# Shaping an antibody Fv against a KTSC domain-containing protein

Target, a KTSC domain-containing protein: MNLKPVSSSRMNAVGWENNTMFIKFKDGSVYAYMNVSESHYIDFINSPSLGSALARFDKIHPYHRV

Starting Fv: VH: EVQLVESGGGLVQPGGSLRLSCAASGFTLSTYIMHWVRQAPGKGLEWVASIFSSFDLISYADSVKGRFTISADTSKNTAYLQMNSLRAEDTAVYYCARVEFFIDSGGKMTSAMAYWGQGTLVTVSS VL: DIQMTQSPSSLSASVGDRVTITCRASQSIGSYLAWYQQKPGKAPKLLIYSASNLQSGVPSRFSGSRSGTDFTLTISSLQPEDFATYYCQQSNGYRNTYTFGQGTKVEIK

Predicted structure:
């Protein structure tokens, strides 16, 4: 999958494949978010605040540390 | 259809080396967590190593740290287990497995080893 | 490290019997436990994920439950094809480790 570097205080990169969004954090941890459509992923990566977008995703999408 | 085929097992002397392969088809290996799990004759299952190659996330069981190396080649859609300094207790059938993510009845995300190969036998004997 | 202790090590039962296998985690793992079936000479097969959720294609006579750190696999009416060894596994370890129980061999009389 293609990892997109992001500008964020906590996140290094994000990726998406098969309705799953992945976030690599600066501490080296990786989280998977399920049931993320490609359009929701595009909205996430284009958000003016990735921290705020992630807070919303945490409430909507099941997620798990990988 | 998802398939995993292990190969590279055989007979090897103590202190020797062997490389196992897990050829994947029906999915892109680098986008899934892959495991090696072994089973000594007449014994239970033992987790050996994991790789999530898109993120370079690698973990080993304490029993194999420093001796075994897990890797993947995305161009061949294949995971590998390089086994060095082999010991008699490494004698086992070696399985590769792919993790599947699930949403449980409580709405939480979980995972389990949903797809398994048929295994390859490694015998470490004088 | 989290240890998974299965009991019994083996059991014998008749077709139609209710069979119960127990797995205890040495510390809390929430509901992150899977059950696998393995027949002789075959790879393991996933039966149950997240303690109680049946994998697709698994017969409804199989069920799983959790009470704290104690997990139970139940076969409500044992069938001849259920002769196998059953393993529990801590499936979502926080430390990226994946520990199996020792296994329970089910023999049909």
């Amino acid at each position: 999958m293609n990892l997109k570097p992001v500008s964020s205080s906590r996140m290094n990169a994000v990726g998406w494949e098969n309705n799953t969004m992945f976030i690599k954090f600066k501490d080296g941890s990786v989280y998977a978010y399920m049931n993320v459509s490609e359009s929701h992923y595009i909205d996430f990566i284009n958000s003016p605040s990735l921290g705020s977008a992630l807070a919303r995703f945490d409430k909507i999408h099941p997620y798990h540390r990988v | 259809e998802v398939q995993l085929v292990e190969s590279g097992g055989g007979l090897v002397q103590p202190g020797g080396s062997l490389r196992l392969s897990c050829a994947a088809s029906g999915f892109t290996l680098s986008t899934y967590i892959m495991h090696w799990v072994r089973q000594a004759p007449g014994k239970g299952l033992e987790w050996v190593a994991s790789i999530f190659s898109s993120f370079d996330l690698i973990s080993y069981a304490d029993s194999v740290k420093g001796r075994f190396t897990i890797s993947a080649d995305t161009s061949k859609n294949t995971a590998y287990l390089q086994m060095n300094s082999l010991r008699a207790e490494d004698t086992a059938v070696y399985y590769c497995a792919r993790v599947e993510f699930f949403i449980d009845s409580g709405g939480k995300m979980t995972s389990a080893m949903a797809y398994w190969g048929q295994g390859t036998l490694v015998t470490v004997s004088s | 490290d989290i240890q998974m202790t299965q009991s019994p090590s083996s059991l014998s039962a008749s077709v139609g019997d209710r069979v119960t296998i127990t797995c205890r985690a040495s510390q809390s793992i929430g509901s992150y436990l899977a059950w696998y079936q393995q027949k002789p000479g075959k790879a393991p097969k996933l039966l149950i994920y997240s303690a109680s959720n049946l994998q697709s294609g698994v017969p409804s006579r199989f069920s799983g439950s959790r009470s704290g750190t104690d997990f139970t696999l139940t076969i409500s009416s044992l069938q001849p094809e259920d002769f196998a060894t059953y393993y529990c596994q801590q499936s979502n370890g926080y430390r990226n480790t994946y520990t199996f129980g020792q296994g329970t061999k089910v023999e049909i009389k």

The site lies mostly on the target's strands and the loops beside them. At the start, VH Phe52, Phe55 and Leu57 cover a largely nonpolar patch made of target Met1, Leu3, Phe22, Lys24 and Val30. CDR-H3 lies over target Met34 and the final stretch from Pro62 to Val66, where CDR-L3 also makes contact. CDR-H1 reaches target Met1, Glu17 and Asn18.

All structures and binding effects here are model predictions, and none is an experimental finding. Antibody residues are marked VH or VL and numbered sequentially along each chain; unmarked residues belong to the target. Each mutant is built on, and compared with, the best design so far, called the incumbent.

## Mutant 1

Q: With VL N96R, is predicted binding to the target tightened or loosened?

A: Tightened greatly, by the look of it, and this mutant becomes the incumbent. VL Asn96 has no lasting target contact, and the arginine only grazes Val66. The larger change is nearby: VL Tyr94 settles against His64 and Arg65, while VL Asn92 leaves His64. The gain may come from this rearrangement of CDR-L3, or from placing a positive charge near the target's C-terminus.

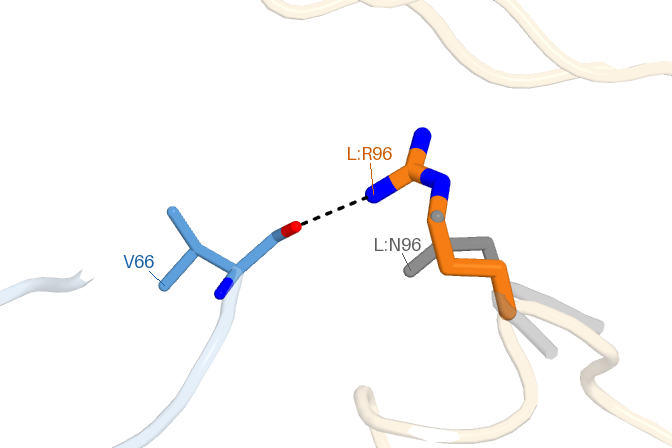
VL N96R beside target Val66, with the old side chain gray, the new one orange and target residues blue. These views use one predicted model apiece and draw its polar contacts as dashes; some don't hold up in repeat predictions, and the text doesn't count them.

## Mutant 2

Q: Does VH F52Y/L57R with VL Y94L leave the Fv predicted to bind better or worse than the incumbent?

A: Far worse, with no reliable placement on the target. In the incumbent, VH Phe52 rests on Met1, Phe22 and Val66, VH Leu57 on Val30, and VL Tyr94 on Tyr31, His64 and Arg65. Adding a hydroxyl and a charge to nonpolar contacts could be costly, as could losing the VL ring, but the effects cannot be separated.

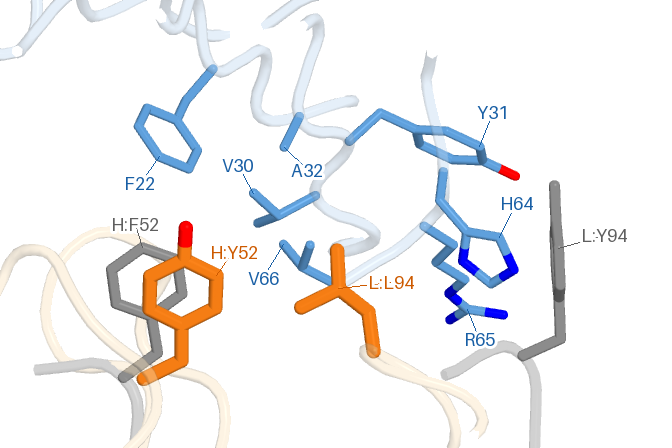
VH F52Y and VL Y94L, overlaid on the incumbent's pose, near target Phe22, Val30, Tyr31, His64, Arg65 and Val66.

## Mutant 3

Q: Where does the VH F55Q/I103Y mutant land relative to the incumbent?

A: Far below it in predicted binding, and its pose is uncertain. VH Phe55 normally nestles among Met1, Leu3, Phe22, Lys24 and Val30, with its backbone hydrogen-bonded to Lys24. Polar glutamine is probably a poor substitute there. Tyrosine may also be too bulky where VH Ile103 meets Met34 and Pro62.

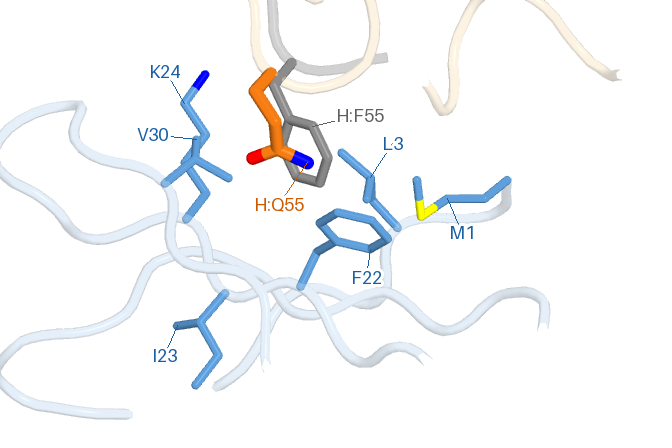
VH F55Q, overlaid on the incumbent's pose, among target Met1, Leu3, Phe22, Lys24 and Val30.

## Mutant 4

Q: Is the interaction with the target likely to be reinforced by VL Y94D/R96N?

A: No, it is predicted to be undermined. VL Asp94 keeps none of the tyrosine's packing against Tyr31, His64 and Arg65, and forms no steady salt bridge in exchange. The restored VL Asn96 loses the light touch on Val66. Undoing the earlier gain could account for the decline, so the aspartate's share is unknown.

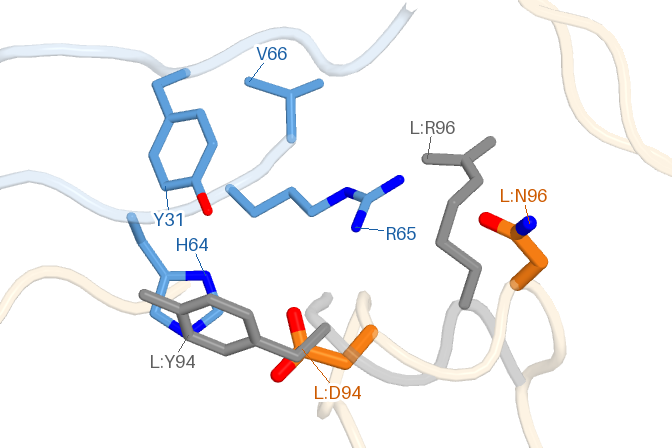
VL Y94D/R96N near target Tyr31, His64, Arg65 and Val66.

## Mutant 5

Q: With VH T31I/F102W and VL G93S, is modelled binding tightened or loosened?

A: Loosened sharply, it appears, and no dependable pose emerges. In the incumbent, VH Thr31 sits against Met1 and Glu17, VH Phe102 skims Met34, and VL Gly93 brushes His64 and Arg65. Every replacement is larger, so crowding is possible, but these modest contacts do not explain so large a loss.

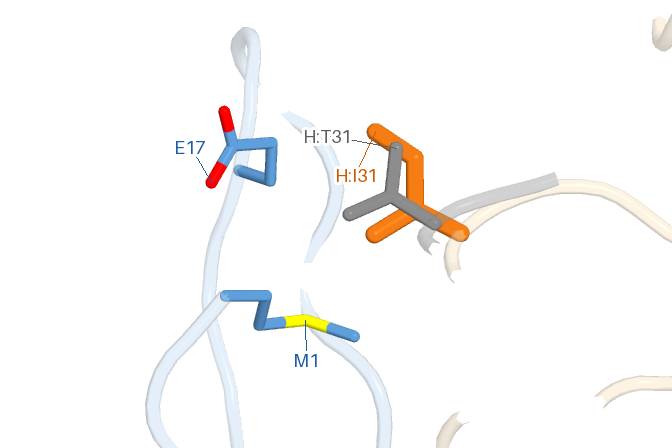
VH T31I beside target Met1 and Glu17.

## Mutant 6

Q: Does VH F101M/I103L make the expected binding better or worse than the incumbent's?

A: Much worse. VH Phe101 spans Phe22, Met34 and Val66, whereas methionine keeps Met34, picks up Ala32 and lets the others go. VH Leu103 meets Met34 and Pro62 just as isoleucine does. The lost ring is therefore the likelier cause, though neither mutation is tested alone.

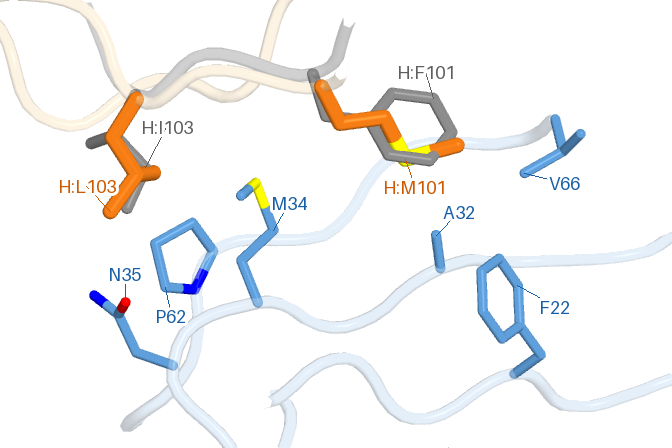
VH F101M/I103L with target Phe22, Ala32, Met34, Pro62 and Val66.

## Mutant 7

Q: Where does VH T31V place the Fv relative to the incumbent?

A: On par in predicted binding, so the incumbent stays. Valine has nearly the shape of threonine and lies against Met1 and Glu17 in the same way. The threonine's hydroxyl seems to contribute little in this arrangement.

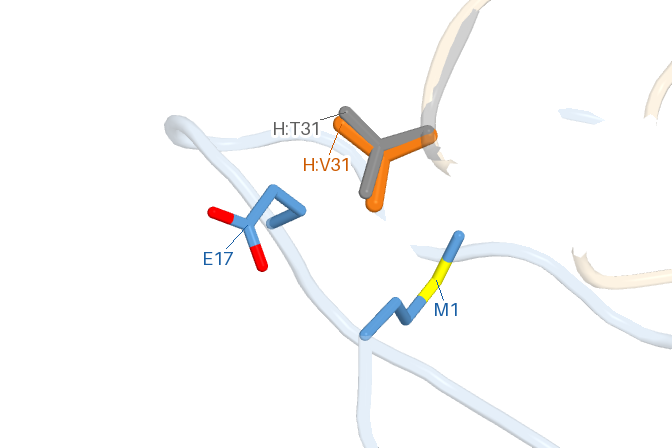
VH T31V next to target Met1 and Glu17.

## Mutant 8

Q: Is the interaction likely to be reinforced by VH Y32G with VL Y32W?

A: No, the prediction leaves it about as is, and neither mutation is kept. VH Tyr32 by now only grazes Asn18, so glycine gives up little. VL Trp32 still leans on His64 but lacks the tyrosine's hydrogen bond to it, and VL Tyr94 slips off His64 and Arg65. These contacts appear dispensable, unless the mutations offset one another.

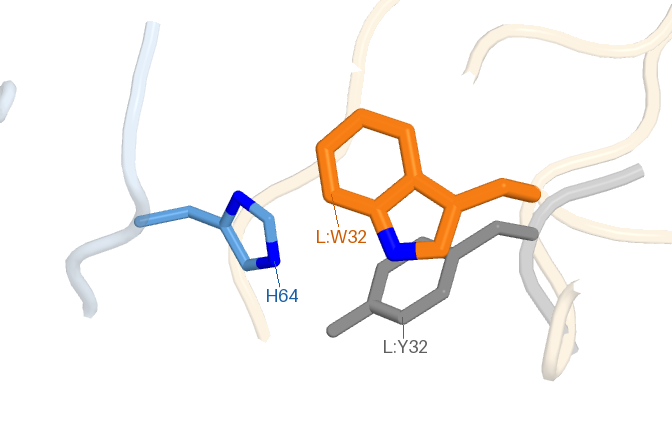
VL Y32W beside target His64.

## Mutant 9

Q: With VH F55H/L57V, does the model tighten or loosen binding?

A: It loosens it severely and finds no convincing pose. Histidine keeps a ring at VH 55, but a smaller, more polar one that probably suits Leu3 and Phe22 less well. Valine is shorter than VH Leu57 and may fall short of Val30.

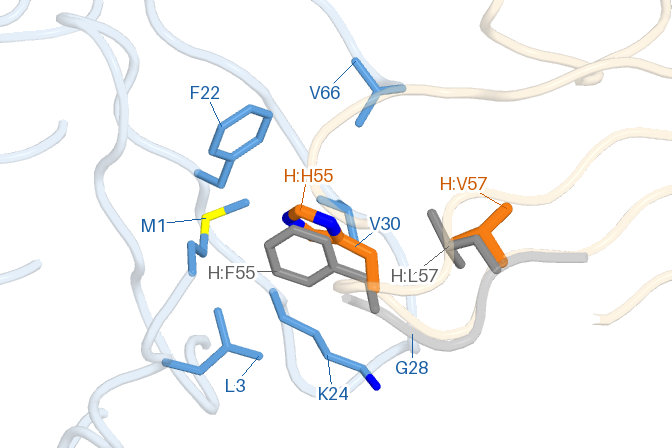
VH F55H/L57V, overlaid on the incumbent's pose, near target Met1, Leu3, Phe22, Lys24 and Val30.

## Mutant 10

Q: Is VH F52I/F55E/K108W predicted to bind better or worse than the incumbent?

A: Far worse, without a trustworthy placement. Both CDR-H2 rings that contact Met1 and Phe22 disappear at once. Glutamate might in principle pair with Lys24, but its charge would sit among nonpolar neighbours. VH Lys108 hardly reaches Pro62, and the tryptophan's effect there is unknown.

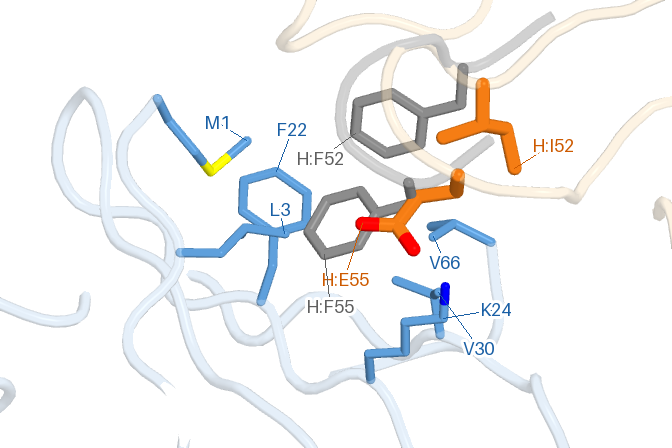
VH F52I/F55E, overlaid on the incumbent's pose, among target Met1, Leu3, Phe22, Lys24, Val30 and Val66.

## Mutant 11

Q: Where does VH Y32L with VL Y94I/R96K land relative to the incumbent?

A: Far below it in the prediction, with the pose left unresolved. VH Tyr32 has little hold on Asn18, which points tentatively to CDR-L3. Isoleucine lacks the flat ring that VL Tyr94 lays against Tyr31, His64 and Arg65. Lysine keeps the charge of VL Arg96 near Val66, but not its broad hydrogen-bonding group.

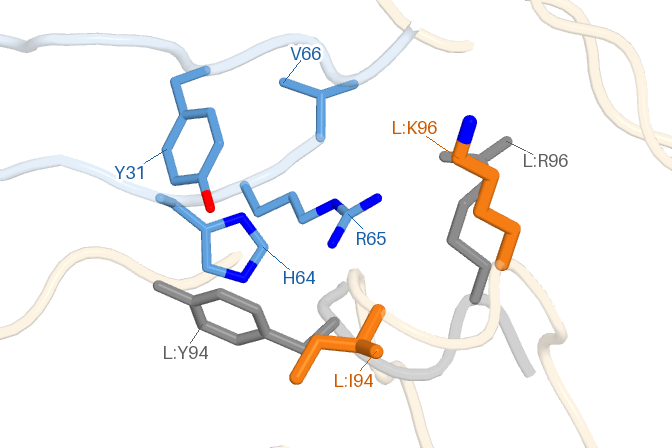
VL Y94I/R96K near target Tyr31, His64, Arg65 and Val66.

## Mutant 12

Q: Is the interaction likely to be reinforced by VH F55R?

A: No, it is predicted to be badly undermined, and the Fv has no well-defined pose. Here the loss belongs to VH 55 alone. Arginine removes the ring from Met1, Leu3, Phe22 and Val30 and brings a positive charge toward Lys24. Lost packing and repulsion may both contribute.

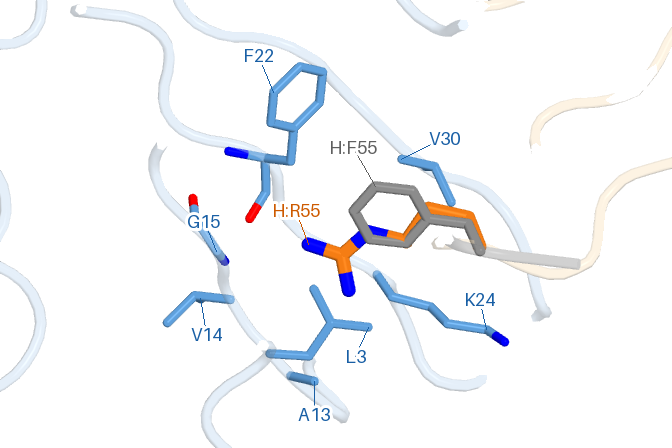
VH F55R, overlaid on the incumbent's pose, with target Leu3, Gly15, Phe22, Lys24 and Val30.

## Mutant 13

Q: With VH F55Y/L57V, is computed binding tightened or loosened?

A: Loosened greatly, it seems, and no credible pose is found. Tyrosine adds only a hydroxyl to VH Phe55, so the space around Leu3 and Phe22 may have little room for a polar atom. However, VH L57V shortens the side chain facing Val30, as in mutant 9, and could contribute to both losses.

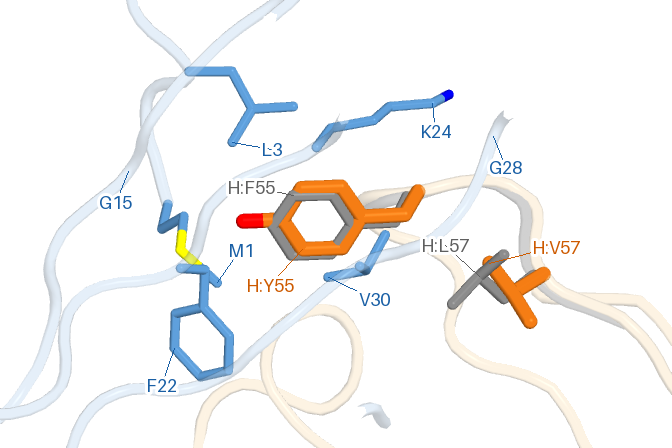
VH F55Y/L57V, overlaid on the incumbent's pose, near target Met1, Leu3, Phe22, Lys24 and Val30.

## Mutant 14

Q: Does VH S54F/F55P/F101W leave predicted binding better or worse than the incumbent's?

A: Much worse, and the placement is unreliable. Proline removes the VH Phe55 ring and constrains a backbone that hydrogen-bonds to Lys24. Phenylalanine adds bulk where VH Ser54 just brushes Met1 and Leu3, and tryptophan enlarges the VH 101 ring between Phe22, Met34 and Val66. Any of these could disturb the fit.

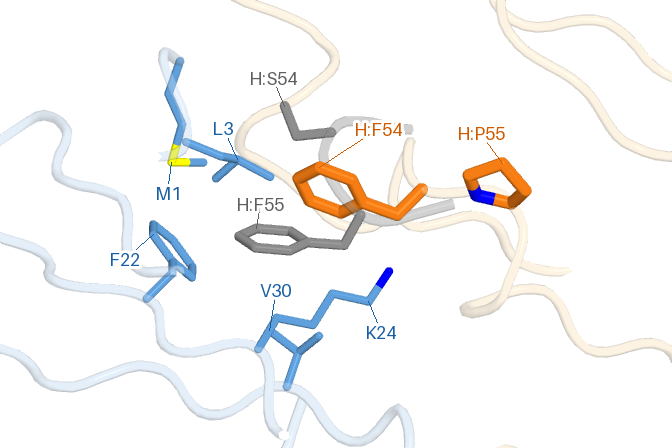
VH S54F/F55P, overlaid on the incumbent's pose, among target Met1, Leu3, Phe22, Lys24 and Val30.

## Mutant 15

Q: Where does VH M109G with VL G93T land relative to the incumbent?

A: Above it in predicted binding, and it takes over as incumbent. VH Met109 packs against Ala32, Met34 and Pro62 through His64; glycine trades this for a backbone-to-backbone hydrogen bond with Tyr63. Where VL Gly93 only brushes the target, threonine rests on Arg65 and Val66 and hydrogen-bonds to Arg65 through its backbone.

His64 also changes partners, exchanging VL Tyr32 and Tyr94 for packing with VH Phe101 and a hydrogen bond with VH Ser111. Removing methionine may let CDR-H3 approach the target's last strand more closely, but the credit belongs to the pair.

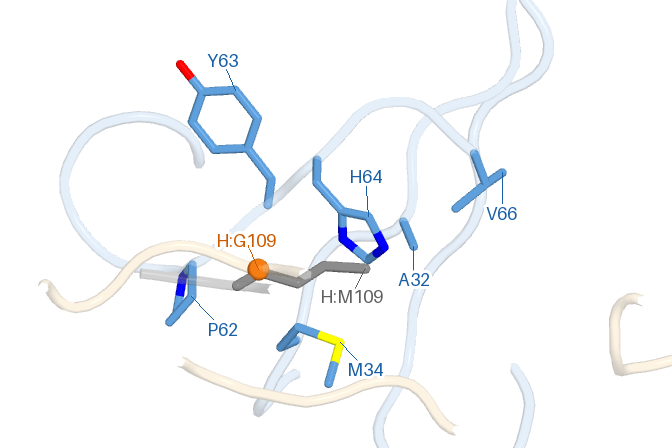
VH M109G with target Ala32, Met34, Pro62, Tyr63, His64 and Val66.

## Mutant 16

Q: Is the interaction likely to be reinforced by VH F101P/F102N?

A: No, the model has it heavily undermined. VH Pro101 keeps Met34 but loses Phe22, His64 and Val66, while VH Asn102 skims Met34 much as phenylalanine does. The bond from VH Ser111 to His64 disappears, and VL Thr93 stops packing on Arg65, now bonding to its backbone instead. As in mutant 6, the missing VH 101 ring is the leading suspect.

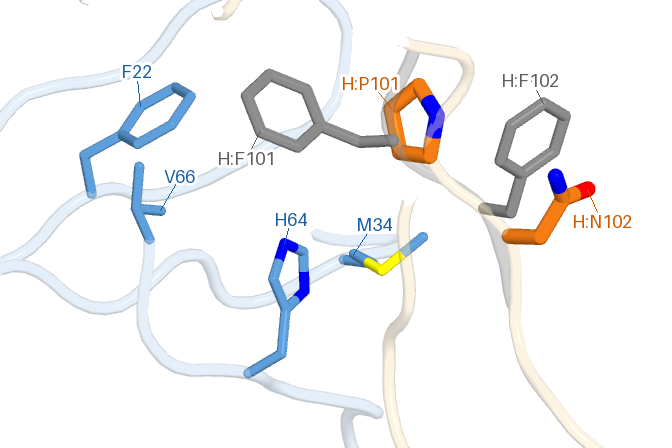
VH F101P/F102N near target Phe22, Met34, His64 and Val66.

## Mutant 17

Q: With VH T31S/S53P and VL Y32G, is predicted binding tightened or loosened?

A: Tightened, by the look of it, making this the new incumbent. Where VH Thr31 only packs against Met1 and Glu17, serine stays against Met1 and hydrogen-bonds to both its backbone and Glu17. VH Ser30 and Ser54 also gain bonds to the Met1 backbone.

Neither residue at VH 53 has a steady target contact, though proline may hold CDR-H2 in a helpful shape. VL Gly32 surrenders only a faint touch on His64. The new bonds plausibly explain the gain, but no one mutation can claim it.

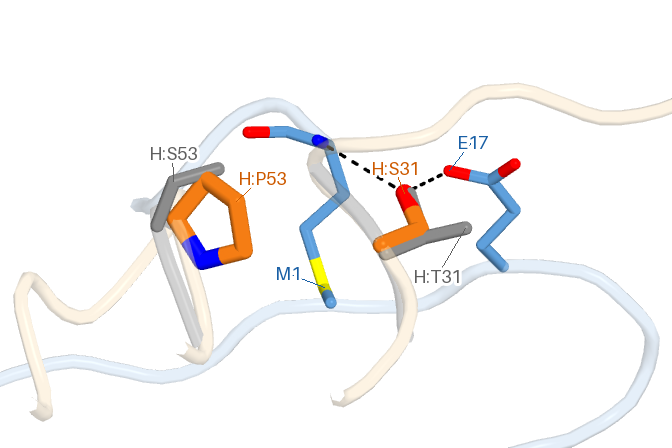
VH T31S beside target Met1 and Glu17.

## The resulting design

The best design overall is mutant 17: VH: EVQLVESGGGLVQPGGSLRLSCAASGFTLSSYIMHWVRQAPGKGLEWVASIFPSFDLISYADSVKGRFTISADTSKNTAYLQMNSLRAEDTAVYYCARVEFFIDSGGKGTSAMAYWGQGTLVTVSS VL: DIQMTQSPSSLSASVGDRVTITCRASQSIGSGLAWYQQKPGKAPKLLIYSASNLQSGVPSRFSGSRSGTDFTLTISSLQPEDFATYYCQQSNTYRRTYTFGQGTKVEIK

It carries VH T31S/S53P/M109G and VL Y32G/G93T/N96R. It is predicted to bind far better than the starting Fv, and its interface is modelled with confidence.

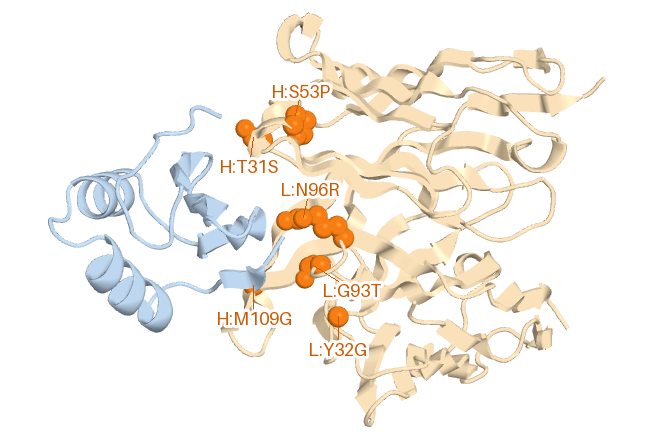
The whole final complex, with the target pale blue, the Fv pale orange and side chains that differ from the start as orange spheres.

## What this target wants

The predictions favor an aromatic core. VH Phe55 covers Met1, Leu3, Phe22, Lys24 and Val30, flanked by VH Phe52 and Leu57. VH Phe101 bridges Phe22, Met34, His64 and Val66, with VH Ile103 on Met34 and Pro62. Every mutant that alters one of these positions fares far worse, although only VH F55R is tested alone.

Around that core, they favor small residues that allow hydrogen bonds: serines at VH 30, 31 and 54 for the target's N-terminus, and VH Gly109, VH Ser111 and VL Thr93 for Tyr63 through Arg65. Arginine at VL 96 is the only gain traced to a single mutation. In the final model it bonds to the backbones of Gly28 and Val66, despite the nearby like charge of Arg65, on which VL Tyr94 still rests.

The predictions argue against putting charged or polar groups into the CDR-H2 patch, replacing the VH 101 ring, or assuming that a similar side chain will serve equally well in the core.